# A nanobody against an Rrf2 family transcriptional regulator

The starting design is a 124-residue nanobody that sits on a mostly helical surface of its target, an Rrf2 family transcriptional regulator from unclassified Candidatus Bipolaricaulota.

Target sequence: MWITRESGLGLLALVVLAREGRASAERIAEEYGLSAPFLRQIMGQARRAGLVESRPGRGGGYTLTRSAKEISVAQALEAFGGKPTSVACLAGVDCPLAEDCPTRPLWEWLEERIAKWLSELSLEDLAENRL

Starting nanobody: EVQLVESGGGLVQPGGSLRLSCAASGRTFSTYNMGWYRQAPGKGRELVAGIYAFNGQTGYADSVKGRFTISRDNAKNTLYLQMNSLRPEDTAVYYCAFSYWALGGFAVENMNYWGQGTLVTVSS

Modelled complex:
């Protein structure tokens, strides 16, 4: 489970929603100095994953579809890039050594531990600074 | 780390009922996809029933539809399997399992945490 620009900003946006209840992509982008079109793309990904719902119209914005304590950080990141990979060969990129790679067990070991750690944190934990 | 402990197994006559419980540790119970699995002697583990965290939707193996009900109590961190109209072919070790991924379904390889199992024996 590796942080990307998309998953990192996606997680940020979801934490803002957890803290404030409702926010627009434009307001989040303005507050954090980000691209509003990019934030709208990210919120589209979250909506397709079932994590947010939108209100139509200019006064709308986004809300979480369920309580922030019911969404783990692992699941939030999953919505923006699927299961994480530590190296390209675990991400499904062809690797000449994939079947016999001596370091692949290390990356699998690491990914499992990161996923377990992030699954034990919720969006509520992040919103309330509980690490 | 989440720990799962099953209970409620035992010996029961055909036609009888049992309720299995799976107590879970941790603060993120309501985020997991959860399932009950069973393993008869000499066979692999098979899905009996599952419940999605996201929408609460449930699914059942054809062999148990109408007889078994999966449910959960988020306040008590407990998953249940109500088993009615039990048959000798339901004899197995029953396991609860949780996945912290929202995607990927209920295949055995997608489950991240497993209980120790509880034996259900259905015999006359």
């Amino acid at each position: 489970m590796w942080i990307t620009r998309e998953s990192g900003l996606g997680l940020l946006a979801l934490v803002v929603l957890a803290r404030e209840g409702r926010a627009s992509a434009e307001r989040i982008a303005e507050e954090y100095g980000l691209s509003a079109p990019f934030l709208r793309q990210i919120m589209g990904q979250a909506r397709r994953a079932g994590l947010v719902e939108s209100r139509p119209g200019r006064g709308g914005g986004y809300t979480l579809t369920r309580s922030a304590k019911e969404i783990s950080v692992a699941q939030a990141l999953e919505a923006f890039g699927g299961k994480p990979t530590s190296v390209a060969c675990l991400a499904g990129v062809d690797c000449p050594l994939a079947e016999d790679c001596p370091t692949r067990p290390l990356w699998e070991w690491l990914e499992e531990r990161i996923a377990k750690w992030l699954s034990e944190l919720s969006l509520e934990d992040l919103a309330e600074n509980r690490l | 780390e989440v720990q799962l402990v099953e209970s409620g197994g035992g010996l029961v006559q055909p036609g009888g009922s049992l309720r299995l419980s799976c107590a879970a540790s941790g603060r993120t119970f309501s985020t997991y996809n959860m399932g009950w699995y069973r393993q008869a002697p000499g066979k692999g583990r098979e899905l009996v029933a599952g419940i999605y965290a996201f929408n609460g939707q449930t699914g059942y193996a054809d062999s148990v539809k109408g007889r078994f009900t999966i449910s959960r109590d988020n306040a008590k961190n407990t998953l249940y399997l109500q088993m009615n109209s039990l048959r000798p072919e339901d004899t197995a070790v029953y396991y609860c399992a949780f996945s912290y991924w929202a995607l990927g379904g209920f295949a055995v390889e997608n489950m991240n945490y497993w209980g120790q199992g509880t034996l259900v024996t259905v015999s006359s």

All structures, and the effect of every replacement, are computed rather than measured. Numbering runs sequentially along each chain, not by an antibody scheme.

In the binder's CDR1, Arg27 forms a salt bridge with target Asp125, and Thr31 lies against target Glu70, Ile71 and Ser72. In CDR3, Tyr100 and Trp101 rest on target helices, while the backbone of Ala102 and Leu103 hydrogen-bonds to target Glu78. Each candidate is built from and compared with the baseline, the best design so far.

## CDR1 and the surface around target Glu78

Is the candidate with T28D, T31N and G104F worse at binding than the baseline? Yes, it is predicted to be far worse, so the start is retained. Binder Thr28 and Thr31 both pack and hydrogen-bond at the interface, while Gly104 has no steady partner. Asp28 may be repelled by target Glu120, but the candidate cannot be placed reliably and no single replacement can be blamed.

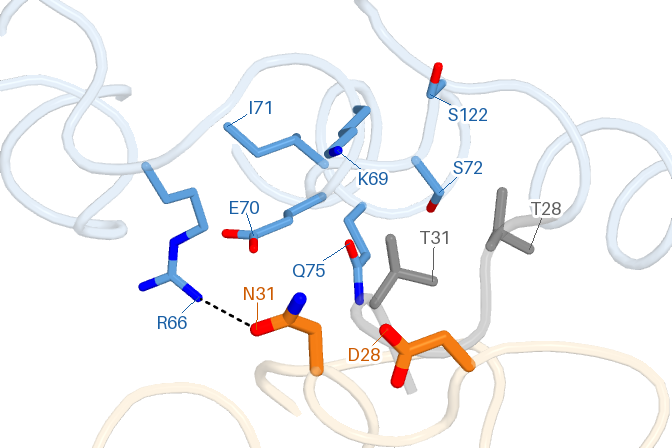
T31N and T28D near target Glu70, Ser72 and Gln75, with old side chains gray, new ones orange and target residues blue. These views use one predicted model apiece and draw its polar contacts as dashes; some don't hold up in repeat predictions, and the text doesn't count them.

Do F29S and L103Y raise binding? They do, by a large predicted margin, and both enter the baseline. Binder Tyr103 keeps leucine's contacts with target Glu78, adds packing against target Ala49 and Ala79, and hydrogen-bonds to the Ala49 backbone. Ser29 only grazes target Lys69 and Glu70, where Phe29 had no steady contact. Both replacements may contribute.

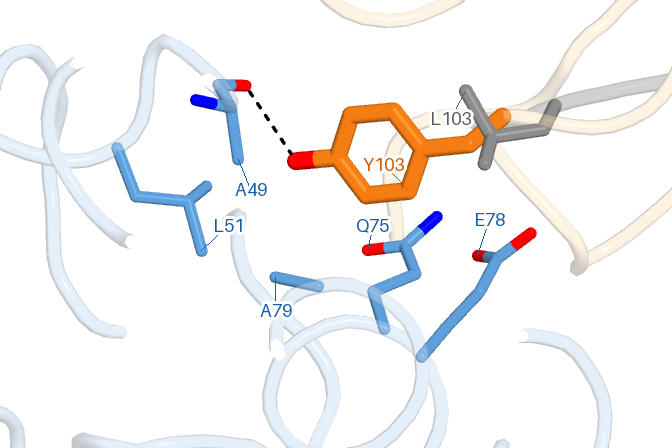
L103Y beside target Ala49, Glu78 and Ala79.

Any binding benefit from Y103Q? None: it is a large predicted liability, and tyrosine stays. Glutamine still holds target Glu78 but loses target Ala49 and Ala79, and hydrogen bonds from binder Thr31 and Tyr100 also disappear. A flexible polar chain probably covers these small nonpolar residues less well than a ring does.

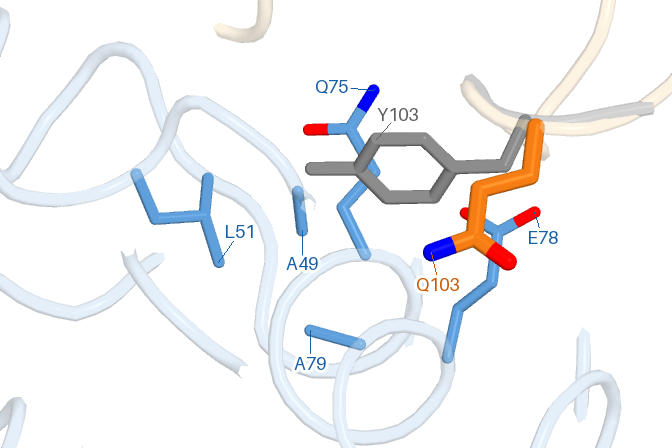
Y103Q beside target Ala49, Glu78 and Ala79.

What are S30I, T31V and G104S likely to do to binding? They are predicted to enhance it, and all are carried forward. Ile30 trades serine's hydrogen bond to the target Ser119 backbone for packing against target Ser72 and Ser122. Val31 loses threonine's side-chain bond to target Glu70 but keeps the backbone bonds. Ser104 hydrogen-bonds to target Glu78, which glycine hardly reached. Together, the gains seem to outweigh the lost bonds.

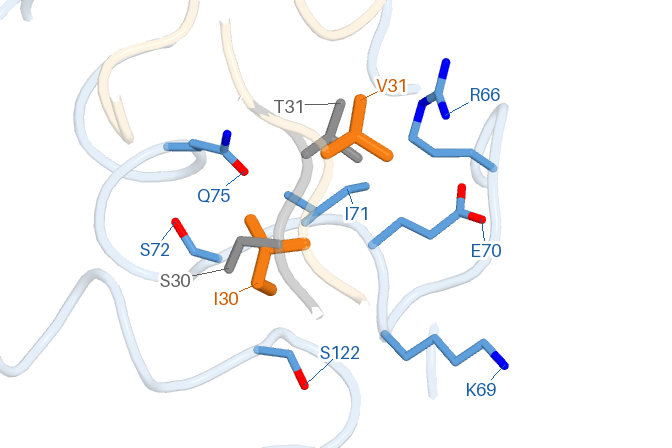
S30I and T31V near target Glu70, Ser72 and Ser122.

True or false: does A102G make the nanobody a weaker binder? True, its modelled binding is far weaker, and alanine stays. Binder Ala102 touches target Gln75 and bonds through its backbone to target Glu78, whereas the glycine candidate has no dependable pose. Removing the methyl group may both cost packing and loosen the loop.

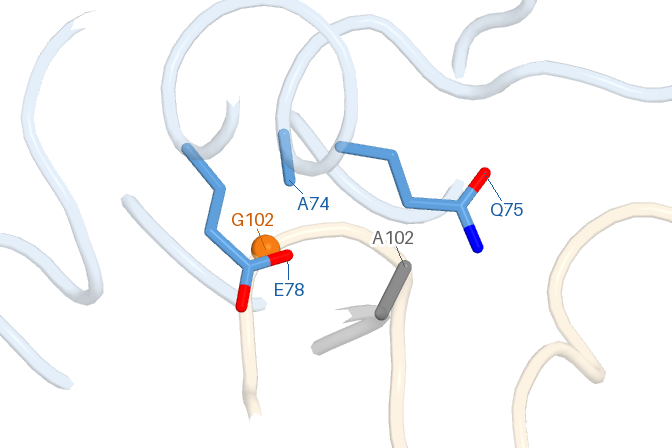
A102G laid onto the earlier design's pose, near target Ala74, Gln75 and Glu78.

## Charged and polar neighbours of the loops

Are R27S and N110Y bad news for binding? Yes, predicted binding suffers, and the pair is dropped. Binder Arg27 engages target Glu120 and Asp125, and Asn110 hydrogen-bonds to target Lys83. Neither new residue finds a steady partner, so either loss could explain the decline.

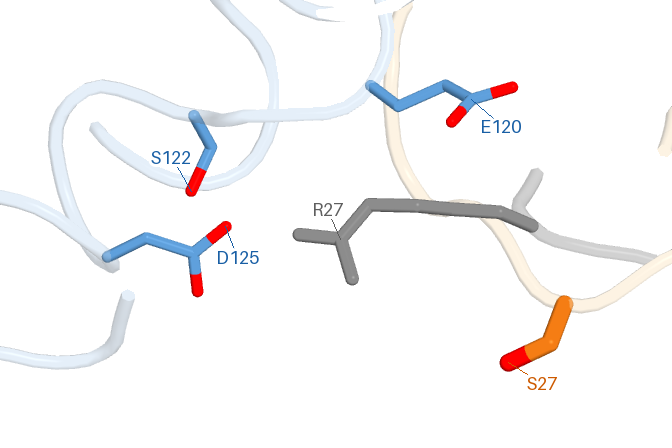
R27S near target Glu120, Ser122 and Asp125.

Does the candidate with V31G, Y103D and E109Y bind worse than the baseline? Yes, far worse by prediction, and it is set aside. In the baseline, Val31 holds target Glu70 and Tyr103 covers target Glu78, while Glu109 has no lasting contact. The new arrangement is uncertain, though Asp103 could repel Glu78 and Gly31 could slacken CDR1.

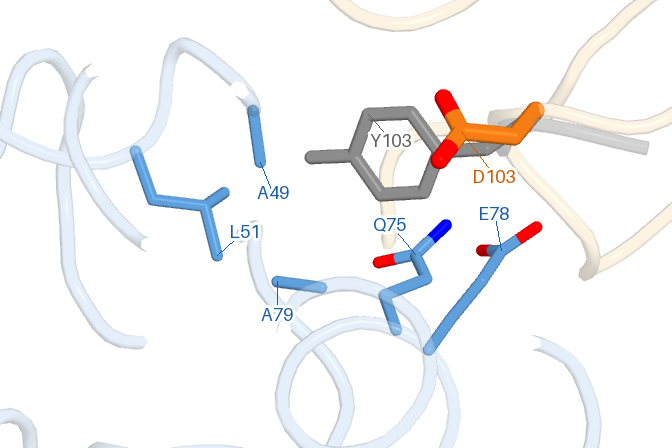
Y103D beside target Ala49, Glu78 and Ala79.

Does Y100D raise binding? It doesn't; it sharply lowers predicted binding and is not kept. Binder Tyr100 spreads across target Ala115, Lys116 and Ser119, and with aspartate no trustworthy pose emerges. A short acid probably cannot cover this helix face, even with a lysine nearby.

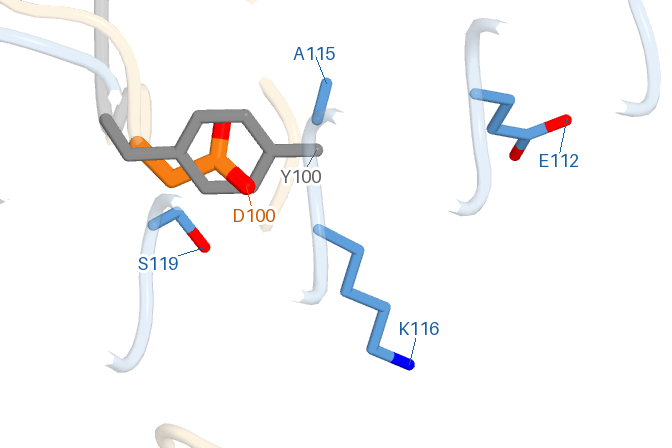
Y100D laid onto the earlier design's pose, near target Glu112, Ala115, Lys116 and Ser119.

Any binding benefit from I30S with Y103L? None: restoring these starting residues is a large predicted liability, so the baseline stands. Ser30 gives up isoleucine's packing against target Ser72 and Ser122, and neighbouring CDR1 contacts fall away. Leu103 reaches target Ala49 and Glu78 but lacks tyrosine's Ala79 contact and its hydrogen bond to Ala49. Both loops appear to lose grip.

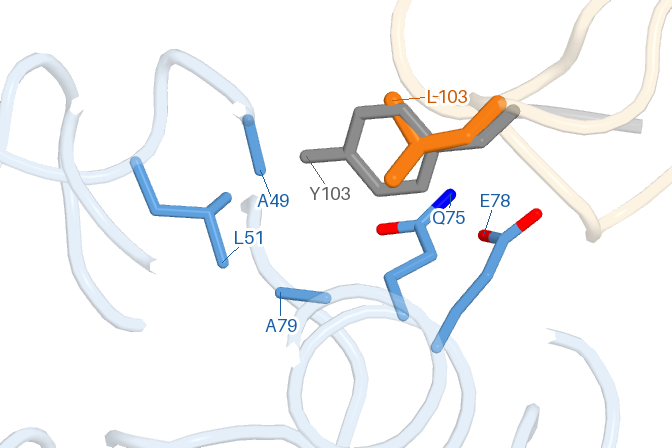
Y103L beside target Ala49, Glu78 and Ala79.

What are S29D and A102Q likely to do to binding? They are expected to diminish it, and neither is kept. Asp29 still leans on target Lys69, but loses serine's bond to its backbone and forms no salt bridge in return. Gln102 loses alanine's packing against target Gln75, perhaps because it is too large to fit the same way.

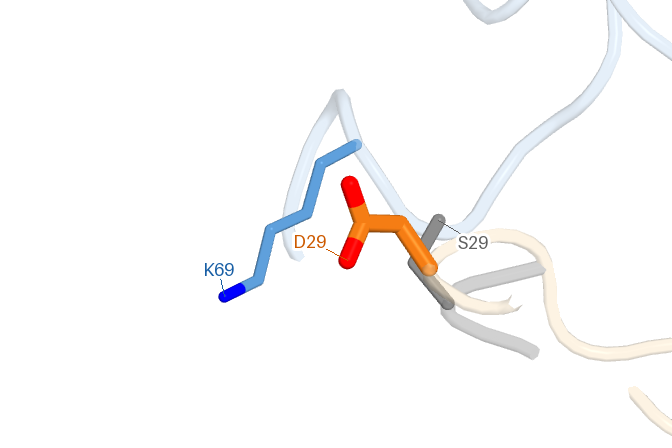
S29D beside target Lys69.

## The target helix around Ala115 and the Lys69 region

True or false: does Y100N weaken binding? True, computed binding is far weaker, and tyrosine stays. The ring's contacts with target Ala115, Lys116 and Ser119 give way to an unreliable pose. Since neutral asparagine fares badly too, aspartate's result probably reflects the missing ring more than the added charge.

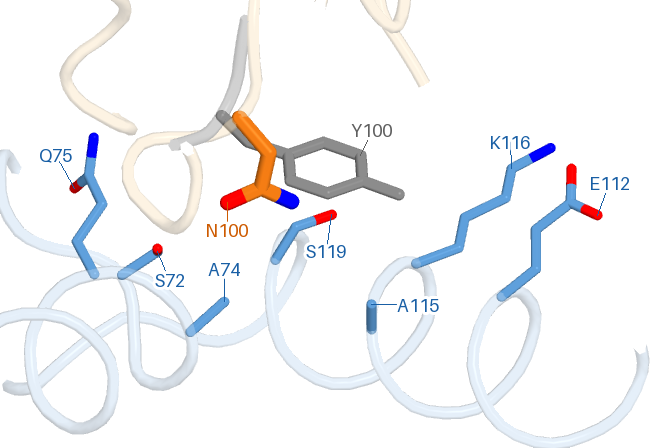
Y100N laid onto the earlier design's pose, near target Ala115, Lys116 and Ser119.

Is W101I bad news for binding? Yes, predicted binding suffers greatly, so tryptophan remains. Binder Trp101 touches target Trp2, Ala74, Glu78, Lys83, Pro84 and Ala115, and the isoleucine candidate finds no convincing placement. Being hydrophobic seems insufficient here: spanning these separate segments may take a broad, flat ring.

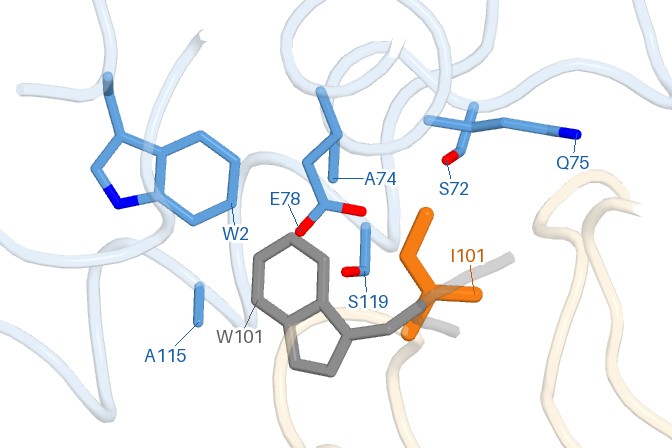
W101I among target Trp2, Ala74, Glu78 and Ala115.

Is the S29Y candidate worse at binding than the baseline? No, it is predicted to be better, and it becomes the baseline. Tyr29 lies against target Lys69 without serine's hydrogen bond to that backbone. Elsewhere, binder Ser104 gains a bond to target Lys83, and binder Arg27 loses one to target Glu120. A ring may suit lysine's long hydrocarbon stem, but the contacts do not clearly explain the gain.

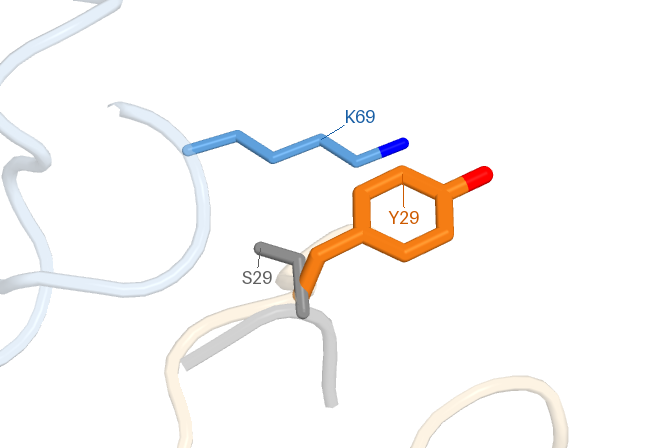
S29Y beside target Lys69.

Do I30V, Y32V and A102E raise binding? They don't; modelled binding falls steeply, and all are discarded. Val30 keeps target Glu70 and Ser72 but lacks isoleucine's reach to target Glu120 and Ser122. Val32 loses tyrosine's bond to the target Ser119 backbone and merely brushes target Gln75. Glu102 stops packing against Gln75 and puts an acid near target Glu78. Any of these could contribute.

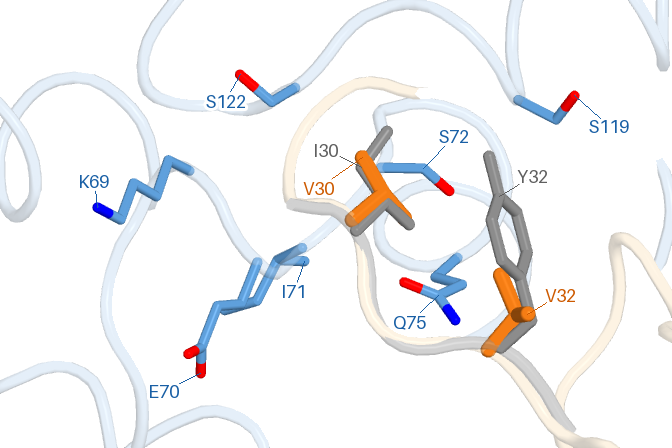
I30V and Y32V near target Glu70, Ser72, Gln75, Ser119 and Ser122.

Any binding benefit from I30S with Y100R? None: the pair is a large predicted liability and is left out. It removes Ile30's packing along with the Tyr100 ring, which in this baseline also hydrogen-bonds to target Glu112. Arginine could in principle pair with that acid, but the pose is too uncertain to show new contacts.

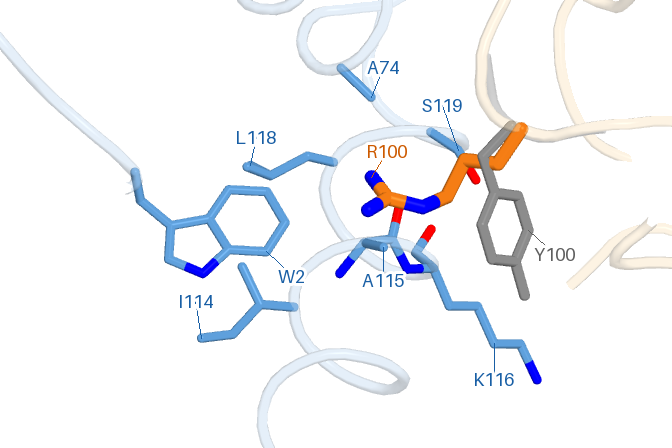
Y100R laid onto the earlier design's pose, near target Ala115, Lys116 and Ser119.

## The whole interface

The best design carries F29Y, S30I, T31V, L103Y and G104S relative to the start. It is predicted to bind far better, with a confidently modelled interface.

Final nanobody: EVQLVESGGGLVQPGGSLRLSCAASGRTYIVYNMGWYRQAPGKGRELVAGIYAFNGQTGYADSVKGRFTISRDNAKNTLYLQMNSLRPEDTAVYYCAFSYWAYSGFAVENMNYWGQGTLVTVSS

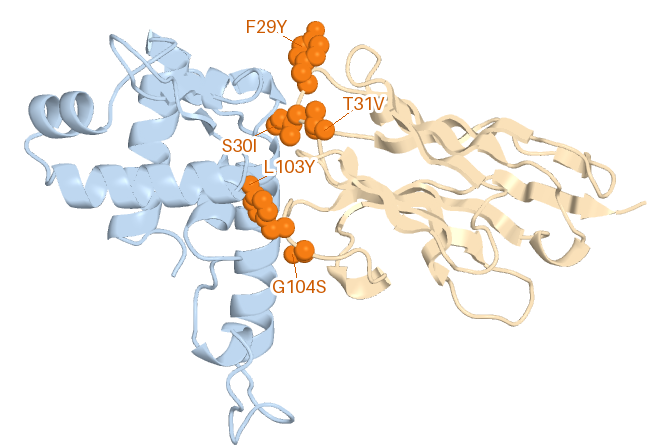
The final complex, with the target pale blue, the binder pale orange and side chains that differ from the start as orange spheres.

The predictions favor an aromatic CDR3: Tyr100 on the target's Ala115 helix, Trp101 bridging several target segments, and Tyr103 reaching target Ala49 and Ala79. Between them, small Ala102 fits against target Gln75 while the loop backbone holds target Glu78. In CDR1, they favor Tyr29 against target Lys69. Nonpolar Ile30 and Val31 and hydrogen-bonding Ser104 are favored as a group, with their separate shares unknown.

The predictions argue against short or flexible polar residues at binder positions 100 and 103, isoleucine at 101 and glycine at 102. Less certainly, because these replacements come in combinations, they also discourage shrinking Ile30, enlarging Ala102 and removing the polar contacts of Arg27, Tyr32 or Asn110.